# Mutating a minibinder against a HEPN domain-containing protein

The target is a HEPN domain-containing protein from an Acidobacteriota bacterium, and the sequence used here may be just one domain of it.

Target sequence: MQQLREHQRMQLESRPASSARPPLVASPAPRDVWWEHCRNNLGIARLLVHEGRPEALVATACWMAVESACRAALEQAGLPYAGDLEASLEQLAAPPDIWELQQLGRPARRLAGAERAVAWMASYLKRMAPDRTWGY

The site is mostly helical. It includes the target's Val33, Trp34, His37, Asn40, Ile44, Leu48, Leu57, Thr60 and Met64, along with a short loop carrying Arg53 and Pro54. The binder is an 83-residue helical miniprotein.

Starting binder: SEKVEEMVDLLVKALKSQLYKPKDPELIKKILDKLPGFTKEEAEEIRKRFLERIKEEGIEKEIPPSMVKNFIKFVDVLLEESN

Predicted structure:
Amino acid sequence: MQQLREHQRMQLESRPASSARPPLVASPAPRDVWWEHCRNNLGIARLLVHEGRPEALVATACWMAVESACRAALEQAGLPYAGDLEASLEQLAAPPDIWELQQLGRPARRLAGAERAVAWMASYLKRMAPDRTWGY
Amino acid sequence: SEKVEEMVDLLVKALKSQLYKPKDPELIKKILDKLPGFTKEEAEEIRKRFLERIKEEGIEKEIPPSMVKNFIKFVDVLLEESN
């Protein structure tokens, strides 16, 4: 739901720092929404590799997973998405090989690169937000 | 046709699930299993109808535009596979 994300952004920008008790069905934080997108898309990429599906499908799912993880990390850092994935990873000071792995070609290598990129973002999130787990 | 609209319904459902916890890889598998049953003309109709449904339902007001754009790319590749 796009409304959910835009409402979350508006809430973060305009609300006071604290609330005594969140509603039982409060909208999830944008960071957490993006992380769940990462998990879902990585799961799709794994399914596609397992089923022997075309490289283009695998690459697309991998890209969506890595971008989603990057967006979750940027939300945690309070930084905007920088217009593309490479620039956004640079904002996070991610190792350059994380980006380079997204450019590599065969399905198994694409998935392995995506797994490493997601693992890096999970490690970042674990350091910066240790009060939850960052499974993928 | 009815099978075209069924596939469009599945794709819209898959797109909407992008906002929440991964729930059912079976939905993606169901979509993949049904793809061989479509002609090239039907695949093009699915694509057209899917894009129309996104606009008709205002999905970009509910789902971040970047997610919708990425999923459309995924659907494009999916439908090319069926040809």

All the structures and outcomes below are predictions from a structural model, unverified by experiment. Each mutant is built on and compared with the reference, meaning the best design so far. Mutations always refer to the binder.

## 1. P65G

With P65G, predicted binding is unchanged. Position 65 lies in binder helix 4, where neither proline nor glycine keeps a steady contact with the target. Glycine allows a much freer backbone, but that appears to matter little here. The starting design remains the reference.

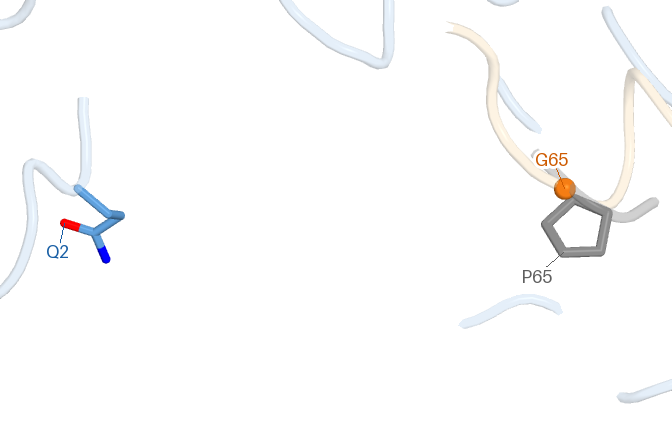
P65G near target Gln2, with the old side chain in gray, the new one in orange and target residues in blue. The close-ups each come from a single predicted structure, whose polar contacts are dashed; some don't hold up in repeat predictions, and the text doesn't count them.

## 2. P64Q and E81L

Together, P64Q and E81L leave predicted binding about where it was. In a binder loop, Gln64 reaches target Trp34, whereas the proline had no steady partner. In helix 4, Leu81 rests against target Pro54 and Leu57, just as the glutamate did. An added contact and a greasier side chain bring no net gain, and neither is kept.

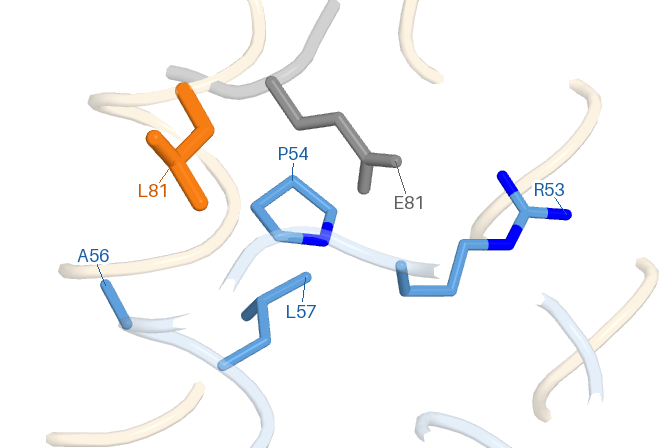
E81L beside target Arg53, Pro54, Ala56 and Leu57.

## 3. N70S and F74M

The mutant carrying N70S and F74M is predicted to bind more weakly. Both positions are in helix 4. In the reference, Asn70 lies against target Met64 and hydrogen-bonds to target Glu67, while Phe74 sits among the target's Ile44, Leu48, Leu57, Thr60 and Met64.

The model cannot place this mutant reliably, so its contacts are unknown. Serine may be too short for the hydrogen bond, and flexible methionine may be a poor substitute for a flat ring. Either could be responsible, and both are dropped.

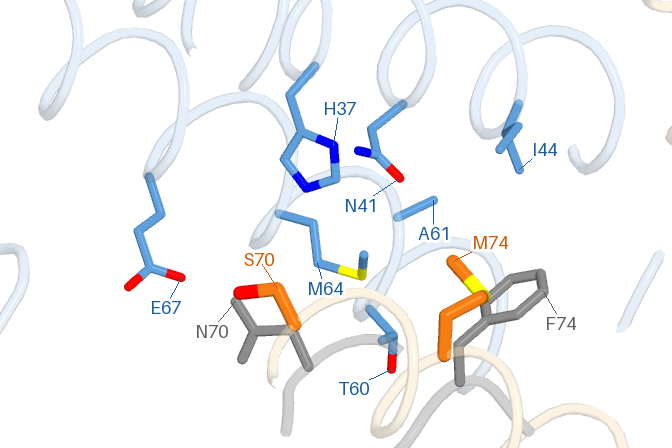
F74M and N70S amid target His37, Asn41, Ile44, Thr60, Met64 and Glu67.

## 4. L19F and V77F

Computed binding goes down with L19F and V77F. The binder's loop residue Leu19 only grazes target Val33, whereas Phe19 lies against target His37 and makes a backbone hydrogen bond to it. In helix 4, Val77 touches target Ala56 and Leu57, but Phe77 keeps only Ala56.

Other contacts shift too. Binder Pro64 meets target Trp34, and binder Ser66 hydrogen-bonds to target Glu67 and Arg71. Meanwhile, binder Gln18 loses its hydrogen bond to target His37, and binder Leu32 leaves target Leu48 and Arg53. The added bulk may be reseating the binder, though I cannot say which ring is to blame. The reference stands.

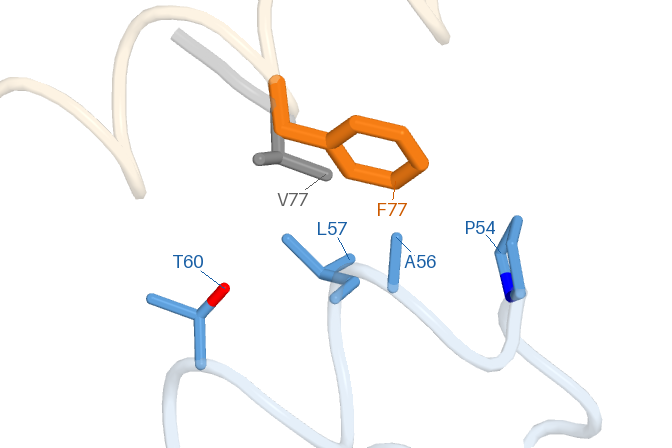
V77F next to target Pro54, Ala56, Leu57 and Thr60.

## 5. F74Q

F74Q is predicted to bind much more weakly, and the mutant has no dependable pose. This time position 74 changes alone. The phenylalanine covers a largely nonpolar patch formed by the target's Ile44, Leu48, Leu57, Thr60 and Met64. Glutamine probably fills that space badly and offers an amide with few hydrogen-bond partners. Phe74 stays.

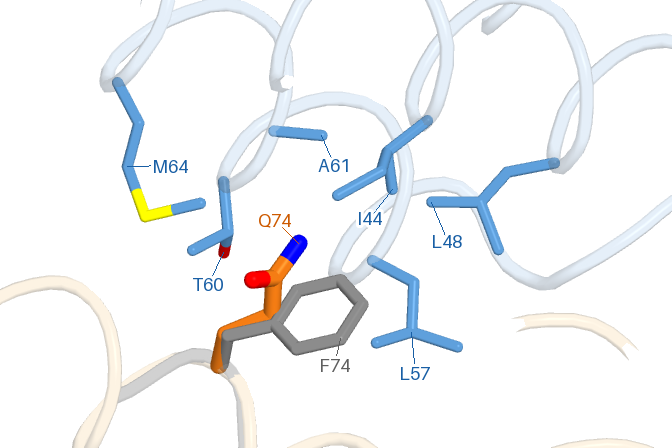
F74Q, with the mutant laid onto the reference pose, among target Ile44, Leu48, Leu57, Thr60 and Met64.

## 6. I28E

I28E sharply reduces predicted binding. Ile28, in binder helix 2, nestles against target Ile44 and Leu47, and with glutamate there the model settles on no reliable arrangement. The likely cost is twofold: hydrophobic packing is lost, and a carboxylate would have to shed water to sit against those side chains. The mutation is discarded.

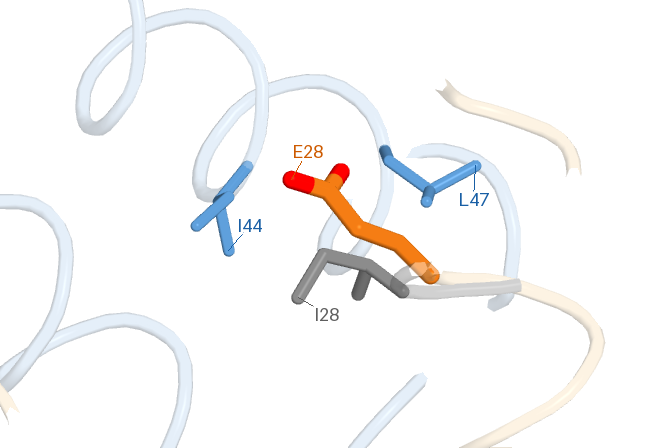
I28E facing target Ile44 and Leu47.

## 7. E60D

For E60D, computed binding holds level. This binder loop position has no lasting target contact with either acid, and the mutation shortens the side chain while preserving its charge. Binder Pro64 picks up target Trp34, without evident benefit. The reference is still the starting design.

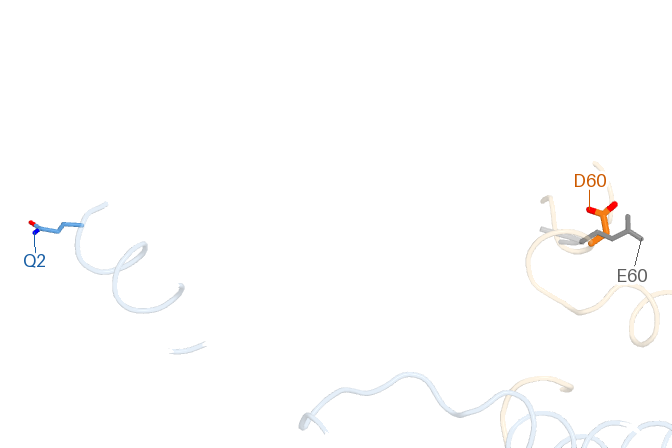
E60D in the vicinity of target Gln2.

## 8. K21F

K21F is predicted to bind more tightly. In the loop between binder helices 1 and 2, Lys21 lies against target Glu36, whereas Phe21 rests on target Arg39. Giving up a lysine beside an acid might look costly, but that contact is packing, with no salt bridge seen. An aromatic ring can lie along an arginine and interact with its cationic head, and the mutation also removes a positive charge near Arg39. Either effect could explain the gain. This mutant becomes the reference.

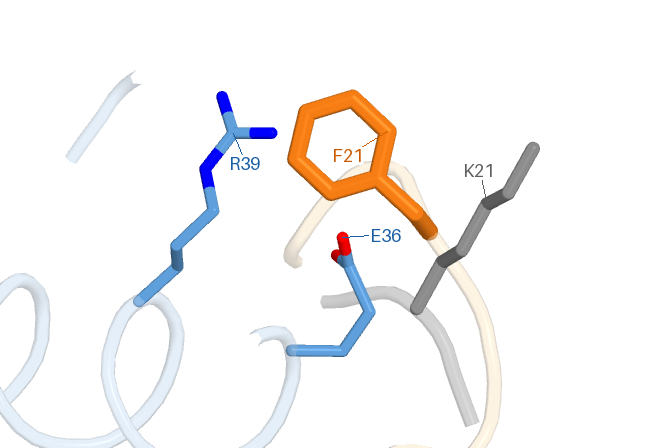
K21F with target Glu36 and Arg39.

## 9. S66A

Predicted binding improves with S66A. Ser66, in helix 4, only brushes target Trp34 and Arg71, while Ala66 sits against Trp34. A methyl group plausibly suits the indole better than a hydroxyl does, and alanine's preference for helices may help as well. S66A joins K21F in the reference.

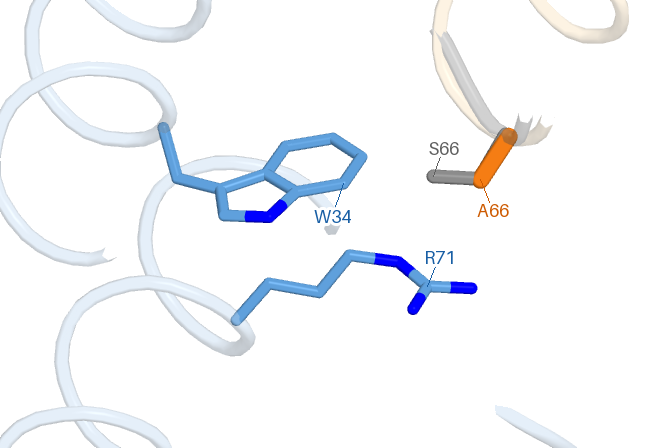
S66A near target Trp34 and Arg71, with the old binder laid onto the new pose.

## 10. E26K

E26K makes no appreciable difference to computed binding. Position 26 is in helix 2 and has no steady target contact before or after, which probably explains why even a charge reversal is tolerated. Glu26 is retained.

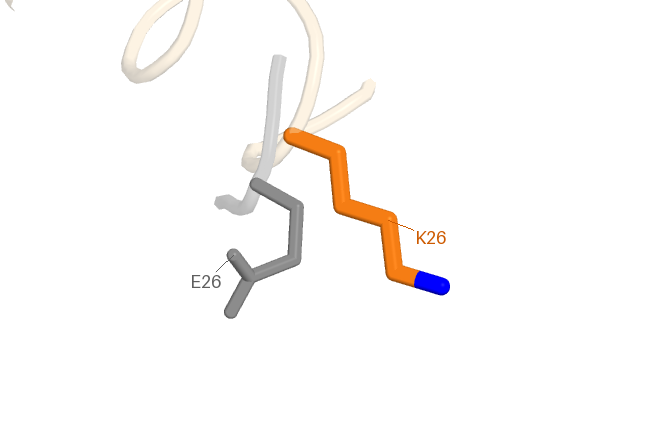
E26K, with no target residue close enough to be drawn.

## 11. Q18S and E81T

The Q18S and E81T mutant outperforms the reference in silico. In helix 1, Gln18 lies against target His37 and hydrogen-bonds to it, and its backbone bonds to target Asn40. Ser18 only skims the target's Glu36, His37 and Asn40. In helix 4, Thr81 touches target Pro54, as the glutamate did.

The contacts do not explain the gain, since the visible change is a loss of interactions. Neither mutation can be credited separately, and both are carried forward.

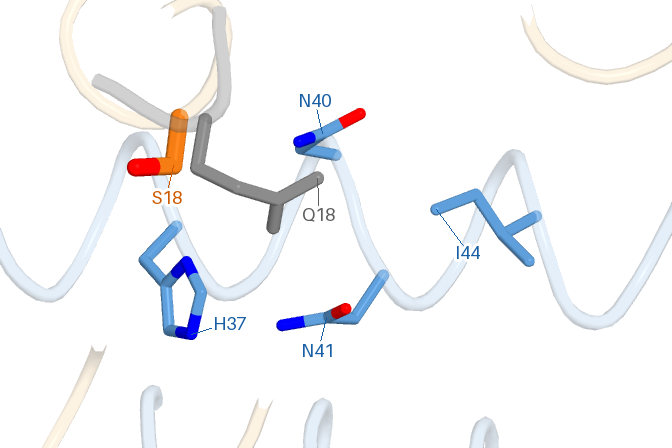
Q18S near target His37, Asn40, Asn41 and Ile44.

## 12. A14Y and F74V

Combining A14Y with F74V makes computed binding fall steeply, and no trustworthy pose emerges. Ala14, in helix 1, has no steady target contact, although a tyrosine there could disturb the binder's own packing. Valine at 74 is hydrophobic but probably too short to span the target patch from Ile44 to Met64. That fits the result with F74Q, but this pair does not isolate it. Neither mutation is kept.

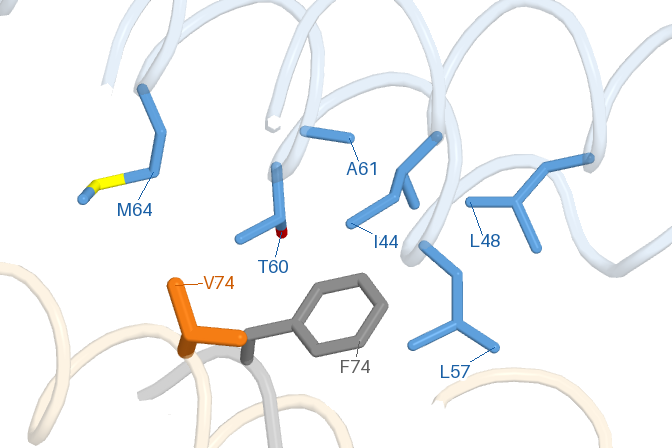
F74V amid target Ile44, Leu48, Leu57, Thr60 and Met64.

## 13. L19M and F74Y

With L19M and F74Y, the mutant is predicted to bind far worse. Met19 makes only glancing contact with the target's Leu4, Val33 and Glu36, much as the leucine did with Val33. Tyr74 keeps target Thr60 and Met64 but loses target Ile44, Leu48 and Leu57.

The hydroxyl may be hard to accommodate among those aliphatic side chains. L19M could contribute, but every mutant lacking Phe74 has fared worse, suggesting that both its shape and its nonpolar character matter. The reference stands.

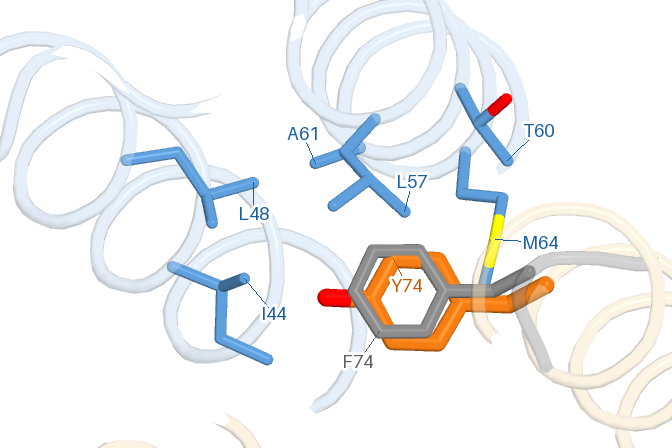
F74Y with target Ile44, Leu48, Leu57, Thr60 and Met64.

## 14. K73R

Predicted binding is essentially the same with K73R. Although it neighbors Phe74 in helix 4, binder residue 73 only just reaches target Thr60 and Trp63, whether as lysine or arginine. The charge is conserved and no firm contact forms, so Lys73 stays.

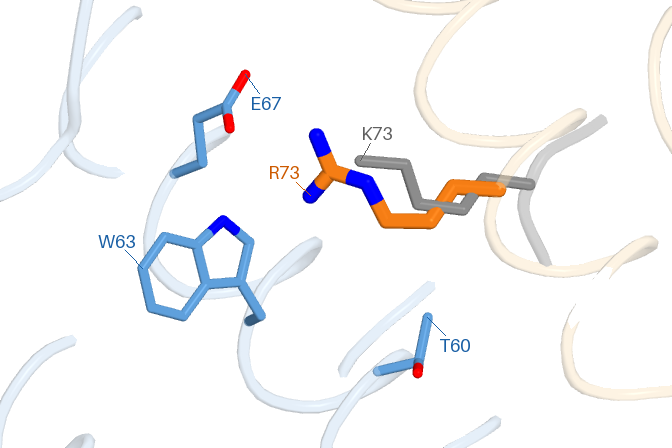
K73R beside target Thr60, Trp63 and Glu67.

## 15. D24N and L78M

D24N with L78M is predicted to bind better. In helix 2, Asp24 has no steady partner, whereas Asn24 settles against target Asn40. In helix 4, Met78 takes over the leucine's contact with target Leu57.

Helix 2 seems to shift. Binder Pro25 gains target Ile44, while binder Ile28 loses target Leu47 and binder Leu32 loses target Leu48. Like charges also draw close: binder Lys29 to target Arg53, and binder Asp33 to target Glu51. A neutral amide may approach the target more easily than a carboxylate, but the two mutations are not separated. Both enter the reference.

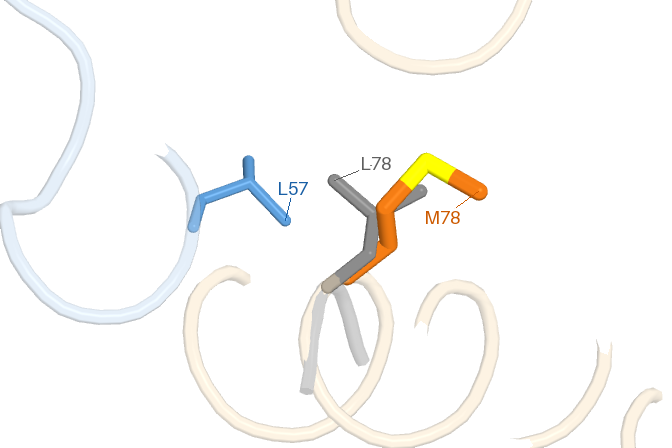
L78M against target Leu57.

## 16. S18Q

Reverting position 18 with S18Q leaves predicted binding unchanged. In the current reference, the backbone of binder Ser18 hydrogen-bonds to target Asn40, while the restored glutamine lies against target His37 instead. The two arrangements appear about equivalent. This hints that E81T mattered in mutant 11, although the background has changed since then. Ser18 is kept.

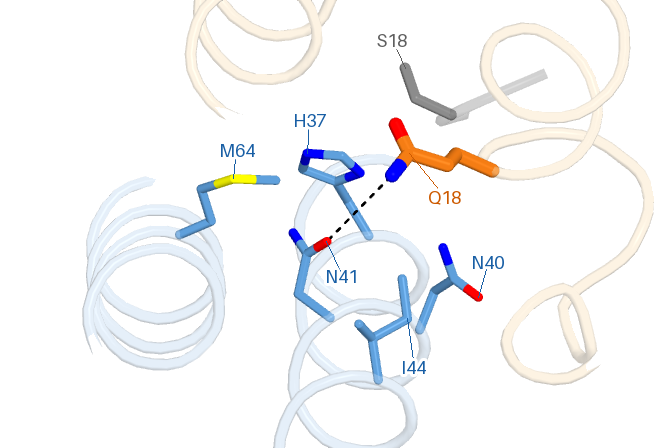
S18Q with target His37, Asn40, Asn41, Ile44 and Met64.

## The final design

The best design is mutant 15, carrying Q18S, K21F, D24N, S66A, L78M and E81T. It is predicted to bind far more tightly than the starting design, and the model places it with confidence.

Final binder: SEKVEEMVDLLVKALKSSLYFPKNPELIKKILDKLPGFTKEEAEEIRKRFLERIKEEGIEKEIPPAMVKNFIKFVDVMLETSN

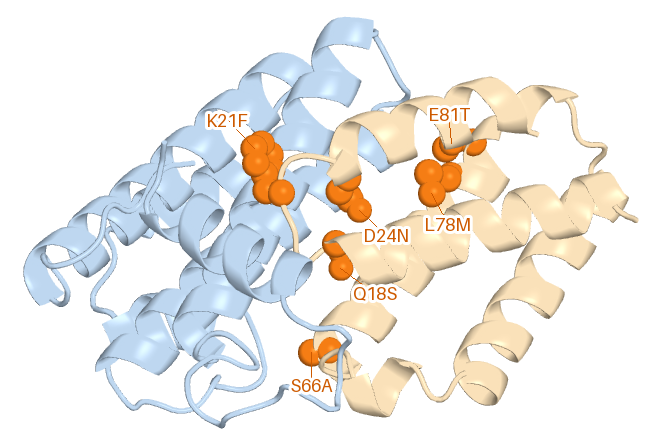
The final complex, with the target in pale blue, the binder in pale orange and side chains that differ from the start as orange spheres.

## What this target wants from a binder

The predictions favor a hydrophobic center built on binder Phe74, which covers the target's Ile44, Leu48, Leu57, Thr60 and Met64. Binder Ile28 adds nonpolar packing on target Ile44, and binder Leu32, Val77 and Met78 gather around target Leu57.

Toward one end, they favor an aromatic ring at binder position 21, lying over target Glu36, Arg39 and Asn40, and a small nonpolar residue at 66 against target Trp34. Binder Met67 covers target Val33, Trp34 and His37, though it is never varied. Binder Asn24 and Thr81 suit the edges, with the caveat that each arrived with a second mutation. In the final model, binder Lys29 forms a salt bridge with target Glu51, and binder Asp33 with target Arg53, offsetting to some degree, perhaps, the like charges nearby.

The predictions argue against replacing Phe74, putting an acid at binder position 28, or adding rings at 19 and 77 together. The substitutions tried at binder positions 26, 60, 65 and 73, which have little or no target contact, offer no computed gain.